# Reading the interface between a minibinder and a PRC-barrel domain

A methionine sits in a loop of the target, a PRC-barrel domain-containing protein from Alphaproteobacteria. With a neighbouring phenylalanine and leucine, it forms an oily patch in a site otherwise rich in charged side chains.

Target sequence: MAQGRDVRETNSLIASDKVEGTPVRRSDGEKIGTIERVMIEKRSGKVAYAVMSFGGFMGLGEEYYTLPWGVLTYNTELDAYELNLSEEQLRGAPRRSAEGHDASYDREWEEHVHRYYNATPYWGSSDPMSTGR

The binder has 84 residues and meets this site with two helices.

Starting sequence: GDEDRRLFKALRTFLWLVFKRVKALDRELAAAKKAGREEEAAEIYEEILRLAAIYKEADAIDDRVLKRVLKQKKEEEARQQRNQ

The two are predicted to dock like this:
Amino acid sequence: MAQGRDVRETNSLIASDKVEGTPVRRSDGEKIGTIERVMIEKRSGKVAYAVMSFGGFMGLGEEYYTLPWGVLTYNTELDAYELNLSEEQLRGAPRRSAEGHDASYDREWEEHVHRYYNATPYWGSSDPMSTGR
Amino acid sequence: GDEDRRLFKALRTFLWLVFKRVKALDRELAAAKKAGREEEAAEIYEEILRLAAIYKEADAIDDRVLKRVLKQKKEEEARQQRNQ
Repeated sequence: MAQGRDVRETNSLIASDKVEGTPVRRSDGEKIGTIERVMIEKRSGKVAYAVMSFGGFMGLGEEYYTLPWGVLTYNTELDAYELNLSEEQLRGAPRRSAEGHDASYDREWEEHVHRYYNATPYWGSSDPMSTGR
Repeated sequence: GDEDRRLFKALRTFLWLVFKRVKALDRELAAAKKAGREEEAAEIYEEILRLAAIYKEADAIDDRVLKRVLKQKKEEEARQQRNQ
């Protein structure tokens, strides 16, 4: 009863189960992919990554990109997340073809992702550069 | 107008529901394959294919509607600049 009337979204908030299935688009409306899930840091509750499917067939045999949350911006006109990266950046972006068994990959993978996007890791809360300001 | 916006929202909801259903079926497919239940796995895969075809058609419509909306906004912005 309340599920449909609760609407999984407000002006500033989106339910975690509504983020899944939300498109990712460029500013001109070109669809890049779809959010498959988000990864939330257990301690802070902050979203660390969006996992975006690209190419292929909705969740089947396609590539999955790990995006630091900060590279996405919600665009109300698109009713979608906006990703403003060049085609070259997307073509070279870190991706995974498998799901489920990759826990042993996660730390090395996470470091690779953050280096690629020049994003501050969530596990490095005491950033020397921010302190040295 | 108002009817177009309601149709657009309904289409987005439909696409989202289909997406969630396919994800659930994909988990069931993986489980059936691990259990060696080949006939069940084949039936699940066929349902996924049917839903994916539906999703693809609706997604293409959604894409065209969005592009029309973006074009109309660009034209209105140009008209407002001309009126300034």

All structures and effects on binding described here are computed, and none has been checked by experiment. Each design makes substitutions in the baseline, the best binder so far, and is compared with it.

## 1. Asp26→Arg

What does reversing this charge on helix 1 do?

Prediction: The ranking holds steady, and the baseline stays. Aspartate only grazes target Leu60, whereas arginine forms a salt bridge with target Glu36 and lies against Met58 and Gly59. It also nears target Arg37, whose like charge may offset the gain.

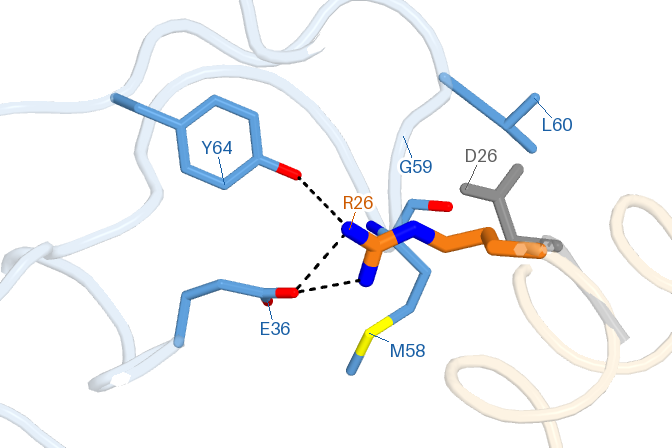
Asp26→Arg, with the old side chain gray, the new one orange, and target residues including Glu36, Met58 and Leu60 blue. Each close-up shows one of several predicted models, with close polar atoms joined by dashes; only those that persist from model to model count as bonds in the text.

## 2. Ala52→Leu

Does a larger hydrophobic side chain on helix 2 help?

Prediction: The design ranks about the same and is not kept. Alanine already touches target Phe57, and leucine extends the contact to Leu60 without evident benefit.

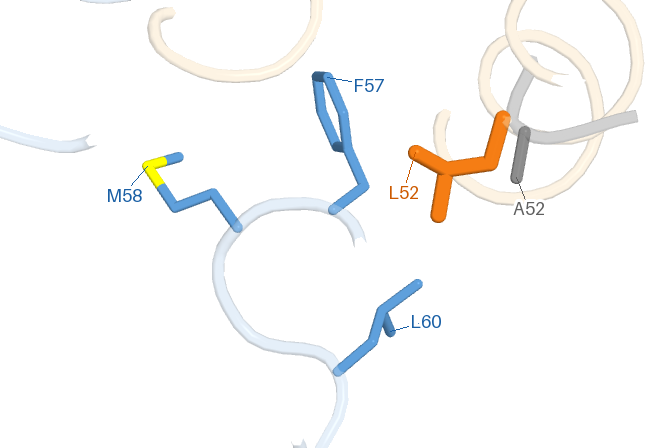
Ala52→Leu beside target Phe57, Met58 and Leu60.

## 3. Tyr55→Arg

Can arginine replace this helix 2 tyrosine?

Prediction: The modelled interface deteriorates. Tyrosine hydrogen-bonds to target Lys31 and rests against Met58, while arginine finds no lasting partner. A positive charge probably fits poorly between a lysine and an oily loop.

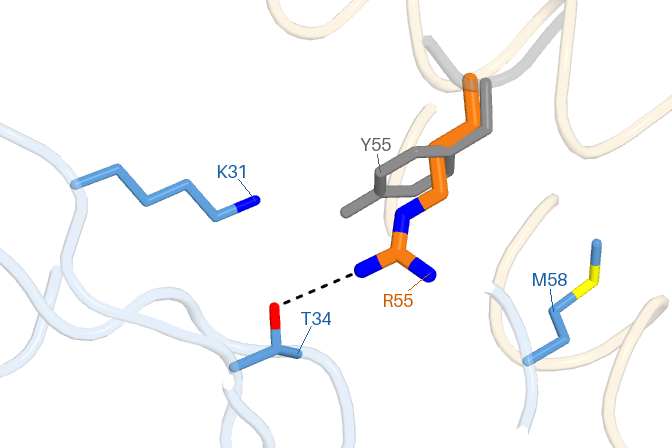
Tyr55→Arg near target Lys31, Thr34 and Met58.

## 4. Trp16→Phe

What happens with a smaller ring on helix 1?

Prediction: The ranking barely moves, so tryptophan stays. Phenylalanine still meets target Lys18 but gives up contact with Gly21 and the hydrogen bond to the Glu20 backbone. That bond appears dispensable.

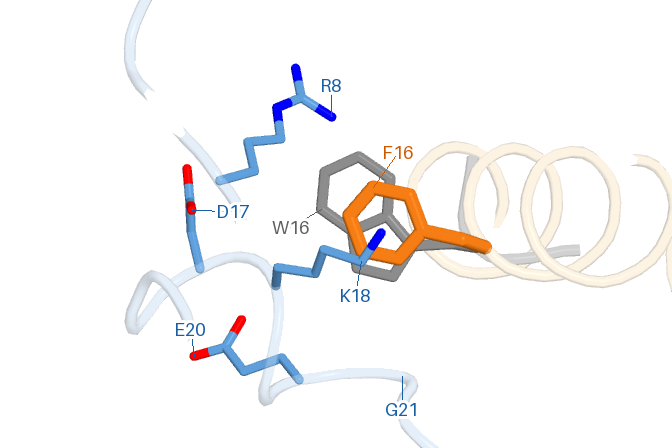
Trp16→Phe among target residues including Lys18, Glu20 and Gly21.

## 5. Trp16→Gln/Asp62→Ile/Leu66→Arg

How does redistributing polar and nonpolar groups across both helices fare?

Prediction: This design ranks lower. Gln16 hydrogen-bonds to the target backbone at Lys18 and Glu20, but Ile62 loses aspartate's salt bridge to target Arg25. Arg66 brings positive charge beside that same arginine and drops leucine's contact with target Leu78. Poorer charge matching is a plausible cause, though no substitution is isolated.

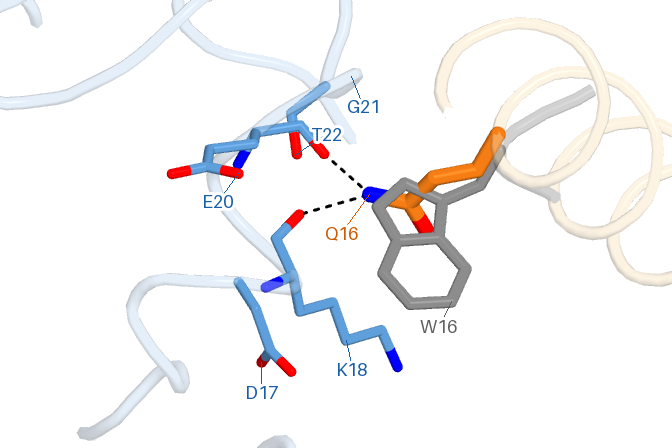
Trp16→Gln with target Lys18, Glu20 and Gly21.

## 6. Lys23→Phe/Ile48→Leu/Tyr55→Trp

What comes of presenting more aromatic surface?

Prediction: The modelled interface deteriorates. On helix 1, Phe23 forfeits lysine's salt bridge to target Glu36. On helix 2, position 48 remains marginal, while Trp55 meets target Phe57 and Met58 but loses the hydrogen bond to Lys31. The missing salt bridge may matter, but the effects are entangled.

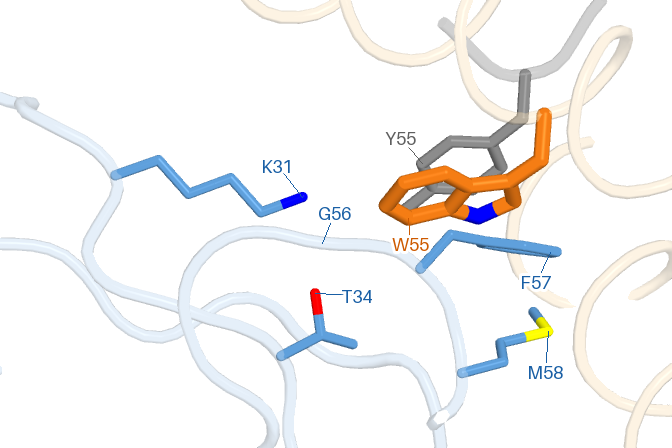
Tyr55→Trp near target Lys31, Phe57 and Met58.

## 7. Val22→Met

Does a longer, flexible side chain suit this helix 1 position?

Prediction: It ranks level with the baseline, which keeps valine. Either residue touches target Met58. That methionine gains contact with binder Ile48 but loses Phe19 and Tyr55, suggesting that packing is merely redistributed.

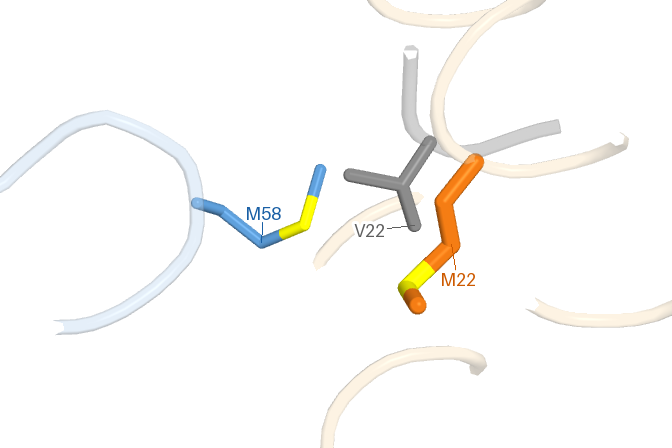
Val22→Met beside target Met58.

## 8. Leu70→Trp

What does a bulky ring do farther along helix 2?

Prediction: The design ranks lower. Tryptophan retains leucine's contact with target Leu78, adds Glu77 and hydrogen-bonds to the Ser27 backbone. These local gains do not explain the result. Elsewhere, binder Tyr55 loses its bond to target Lys31, so the bulk may shift the helix.

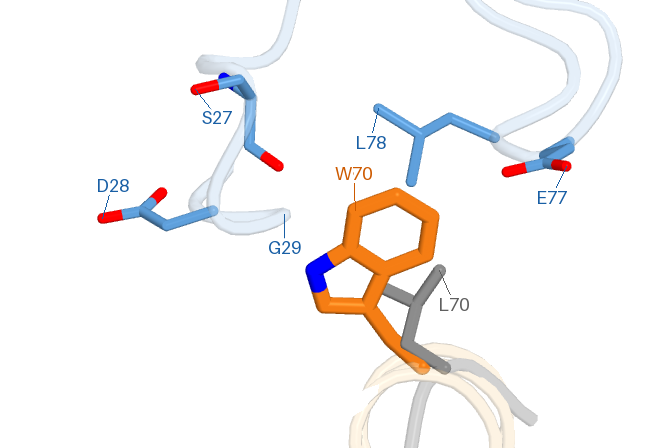
Leu70→Trp with target Ser27, Glu77 and Leu78.

## 9. Tyr55→Glu/Asp59→Glu/Leu70→Glu

How does the target receive glutamates along helix 2?

Prediction: The modelled interface deteriorates sharply. Glu55 and Glu59 both form salt bridges with target Lys31, and position 55 trades target Met58 for Phe57. Glu70 loses leucine's hold on target Leu78. Added charge pairing apparently cannot compensate for removing aromatic and aliphatic surface together.

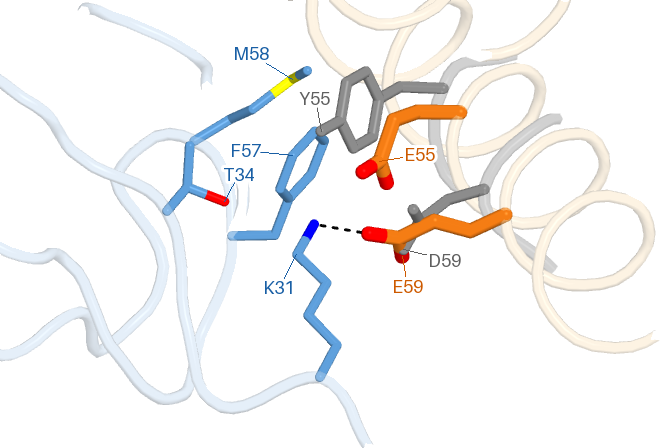
Tyr55→Glu/Asp59→Glu near target Lys31, Phe57 and Met58.

## 10. Asp59→Glu

What does one of those glutamates do alone?

Prediction: The ranking is essentially unchanged, and aspartate stays. Both acids pair with target Lys31, the longer one also lying against it. This points to positions 55 and 70, or the combination, as the trouble in design 9.

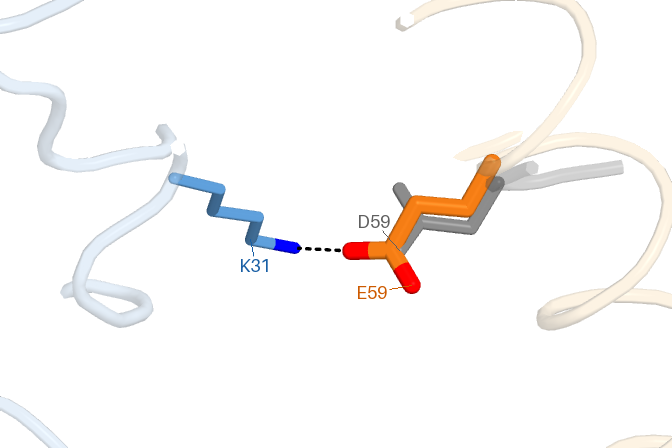
Asp59→Glu beside target Lys31.

## 11. Lys20→Arg/Asp26→Gln/Tyr55→Trp

What if Trp55 accompanies polar substitutions on helix 1?

Prediction: The design ranks about the same and is set aside. Arg20 gives up lysine's bonds to target Asp17 and Glu20 and approaches the like-charged Arg8. Binder Gln26 gains a hydrogen bond to the target's Met58 backbone, while Trp55 only brushes target Lys31 and Thr34. Gains and losses may cancel.

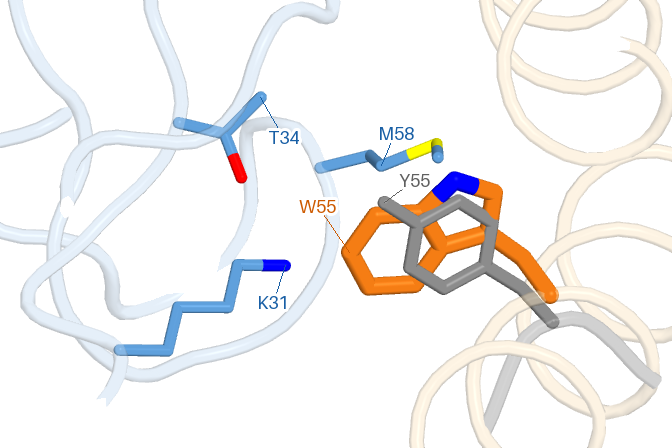
Tyr55→Trp with target Lys31, Thr34 and Met58.

## 12. Phe8→Leu/Asp63→Glu/Leu66→Phe

Does size matter when each position keeps its general chemistry?

Prediction: This combination ranks lower. On helix 1, Leu8 loses phenylalanine's contact with target Asp79. Glu63 preserves the salt bridge to target Arg25, and Phe66 keeps target Arg25 and Leu78 while adding Gly29. The loss at position 8 or crowding on helix 2 could be responsible.

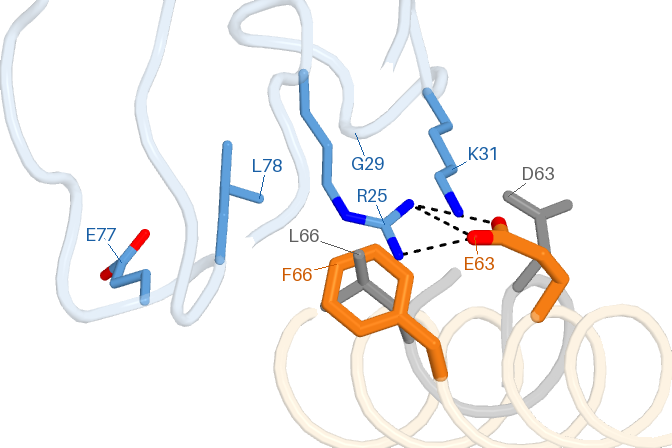
Asp63→Glu/Leu66→Phe near target Arg25, Gly29 and Leu78.

## 13. Arg12→Ile/Lys20→Arg/Asp26→Arg

What follows from rearranging the charges along helix 1?

Prediction: The modelled interface improves, and all three substitutions enter the baseline. Arg12 bonds to target Leu78 and Asp79 but sits near the positive Arg25. Isoleucine simply rests against target Asp79, possibly relieving repulsion. Arg20 again loses lysine's bonds, while Arg26 pairs with target Glu36 and touches Met58. Binder Lys23 gains a salt bridge to target Glu20. Since Asp26→Arg alone is neutral, the gain seems to need one or both of its companions.

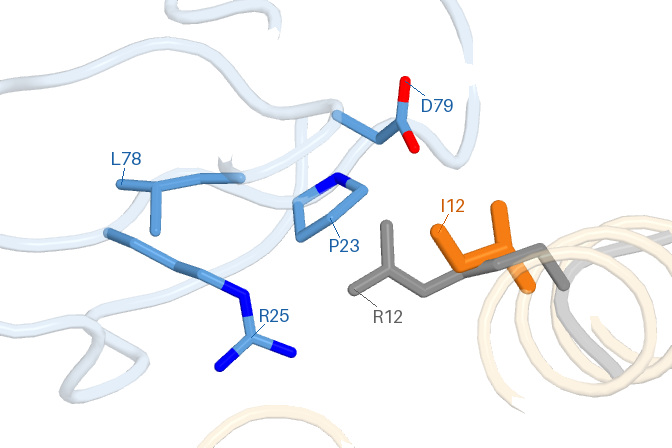
Arg12→Ile with target Pro23, Arg25, Leu78 and Asp79.

## 14. Phe19→Arg

Is there room for another arginine on helix 1?

Prediction: The design ranks lower. Phenylalanine spans target Glu20, Gly21, Thr34, Glu36 and Met58. Arginine keeps Thr34 and Met58 and pairs with Glu36, but binder Arg26 loses its own bridge to that acid. Broad packing seems to be exchanged for competition over one partner.

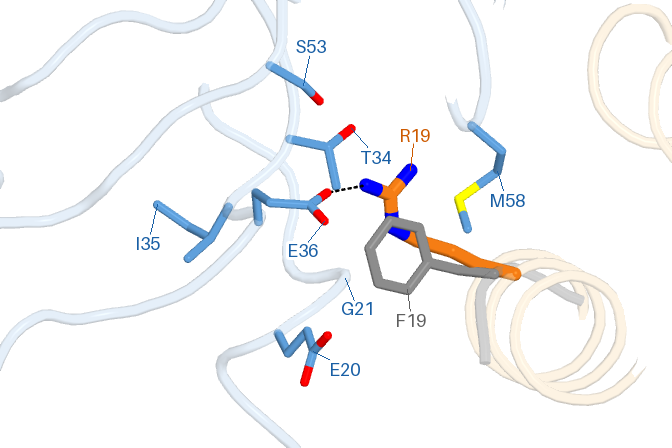
Phe19→Arg among target Glu20, Gly21, Thr34, Glu36 and Met58.

## 15. Tyr45→Phe/Asp59→Ser/Gln81→Arg

How do these scattered helix 2 substitutions fare?

Prediction: The ranking stays level, and none is carried forward. Phe45 loses a faint contact with target Leu60, and position 81 remains unengaged. Ser59 gives up the salt bridge to target Lys31, suggesting that this pair is not essential.

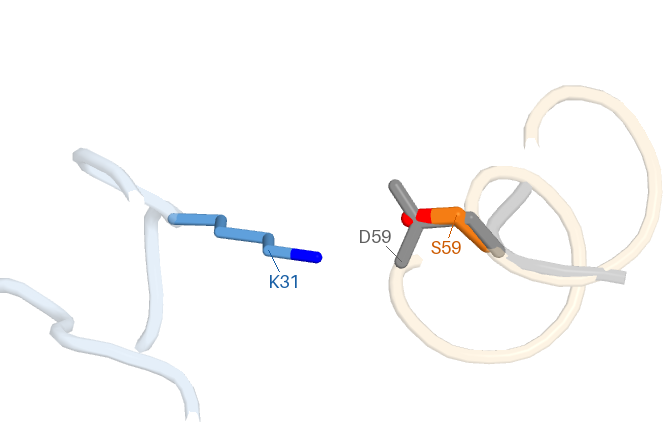
Asp59→Ser beside target Lys31.

## 16. Val22→Gly

What happens when this helix 1 side chain is removed?

Prediction: The design ranks higher and becomes the baseline. Valine leans on target Met58, which glycine scarcely reaches. Binder Lys23 now touches that methionine, Arg26 gains a salt bridge to target Glu62, and Tyr45 meets target Leu60. Binder Tyr55 and Leu70 lose contact with target Met58 and Glu77, respectively. Glycine usually destabilizes helices, but the space may let the target's loop settle more favorably, an opportunity methionine would not offer.

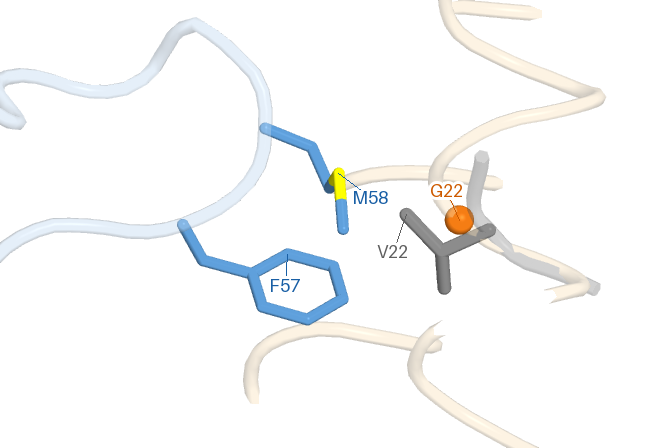
Val22→Gly near target Phe57 and Met58.

## 17. Tyr55→Trp

How does tryptophan fare here on its own?

Prediction: It ranks about even, so tyrosine stays. Both rings contact target Phe57. The hydrogen bond to target Lys31 disappears, as does the bridge from binder Arg26 to target Glu36, while binder Val18 gains contact with Phe57. Alongside design 3, this suggests that the ring matters more than the hydroxyl.

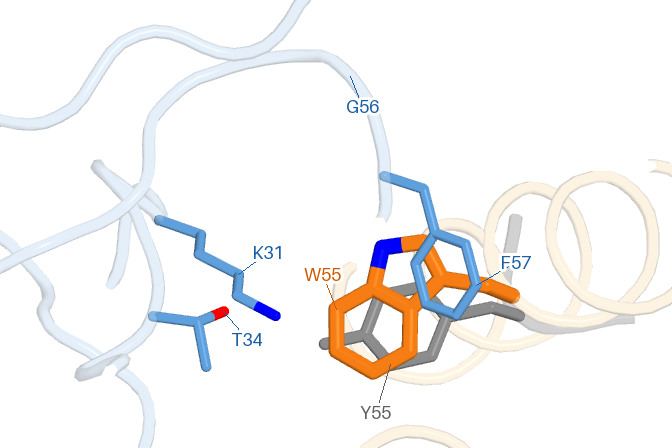
Tyr55→Trp with target Lys31, Thr34, Gly56 and Phe57.

## 18. Arg20→Glu/Arg26→Ala/Leu70→Phe

What if helix 1 sheds positive charge while position 70 grows?

Prediction: The modelled interface deteriorates greatly. Binder Glu20 faces the target's own Glu20, where Arg20 had no stable partner. Ala26 abandons target Glu36, Glu62, Met58 and Tyr64, and binder Lys23 also loses Glu36. Phe70 keeps target Leu78 and adds Asp28. The dismantled charge network is a likely cause, although the larger residue at 70 may contribute.

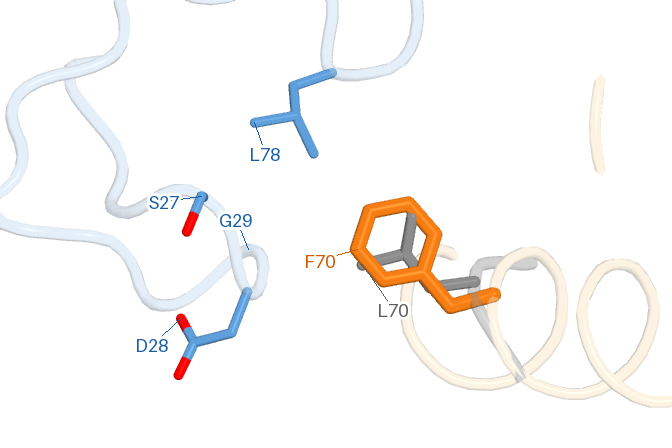
Leu70→Phe near target Ser27, Asp28, Gly29 and Leu78.

## 19. Gln81→Arg

Does a positive charge near the end of helix 2 matter?

Prediction: The ranking is much the same, and glutamine stays. Neither side chain makes lasting contact with the target, which probably explains the indifference.

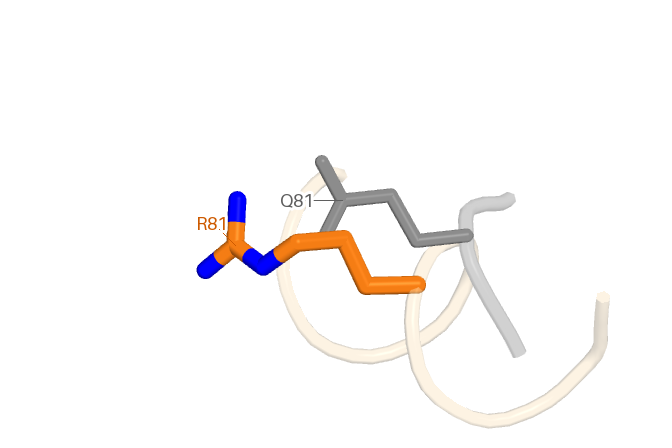
Gln81→Arg, with no target residue close enough to be drawn.

## What this target wants from a binder

The best binder is design 16, which carries Arg12→Ile/Lys20→Arg/Val22→Gly/Asp26→Arg. It ranks far higher than the start, and its interface is predicted with confidence.

Final sequence: GDEDRRLFKALITFLWLVFRRGKALRRELAAAKKAGREEEAAEIYEEILRLAAIYKEADAIDDRVLKRVLKQKKEEEARQQRNQ

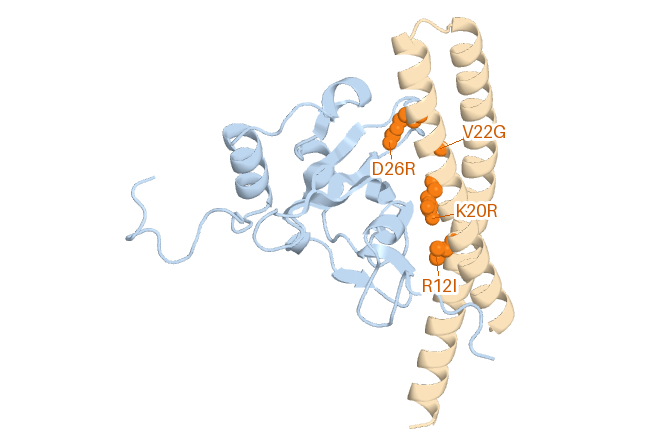
The final complex, with the target pale blue, the binder pale orange, and side chains that differ from the start as orange spheres.

On helix 1, the predictions favor aromatic packing beside positive charge. Binder Phe19 covers the surface from target Gly21 to Met58, and position 16 accepts tryptophan or phenylalanine against target Lys18. Binder Lys23 and Arg26 together engage target Glu20, Glu36 and Glu62, while glycine at 22 appears to leave room for the methionine loop. Binder Phe8 and Ile12 lie against target Asp79, although neither is tested alone.

On helix 2, they favor an aromatic residue at 55, which joins binder positions 45, 48, 49, 51 and 52 around target Phe57 and Leu60. The best model also retains acids at 62 and 63 facing target Arg25, and leucines at 66 and 70 against target Leu78. Positions 59 and 81 tolerate the substitutions tried.

The predictions disfavor charged replacements for the rings at 19 and 55, tryptophan at 70, and combinations that strip target Arg25 or Glu36 of oppositely charged partners. An added salt bridge or a larger side chain is not enough by itself to improve predicted binding, so judge each by what its neighbours gain or lose.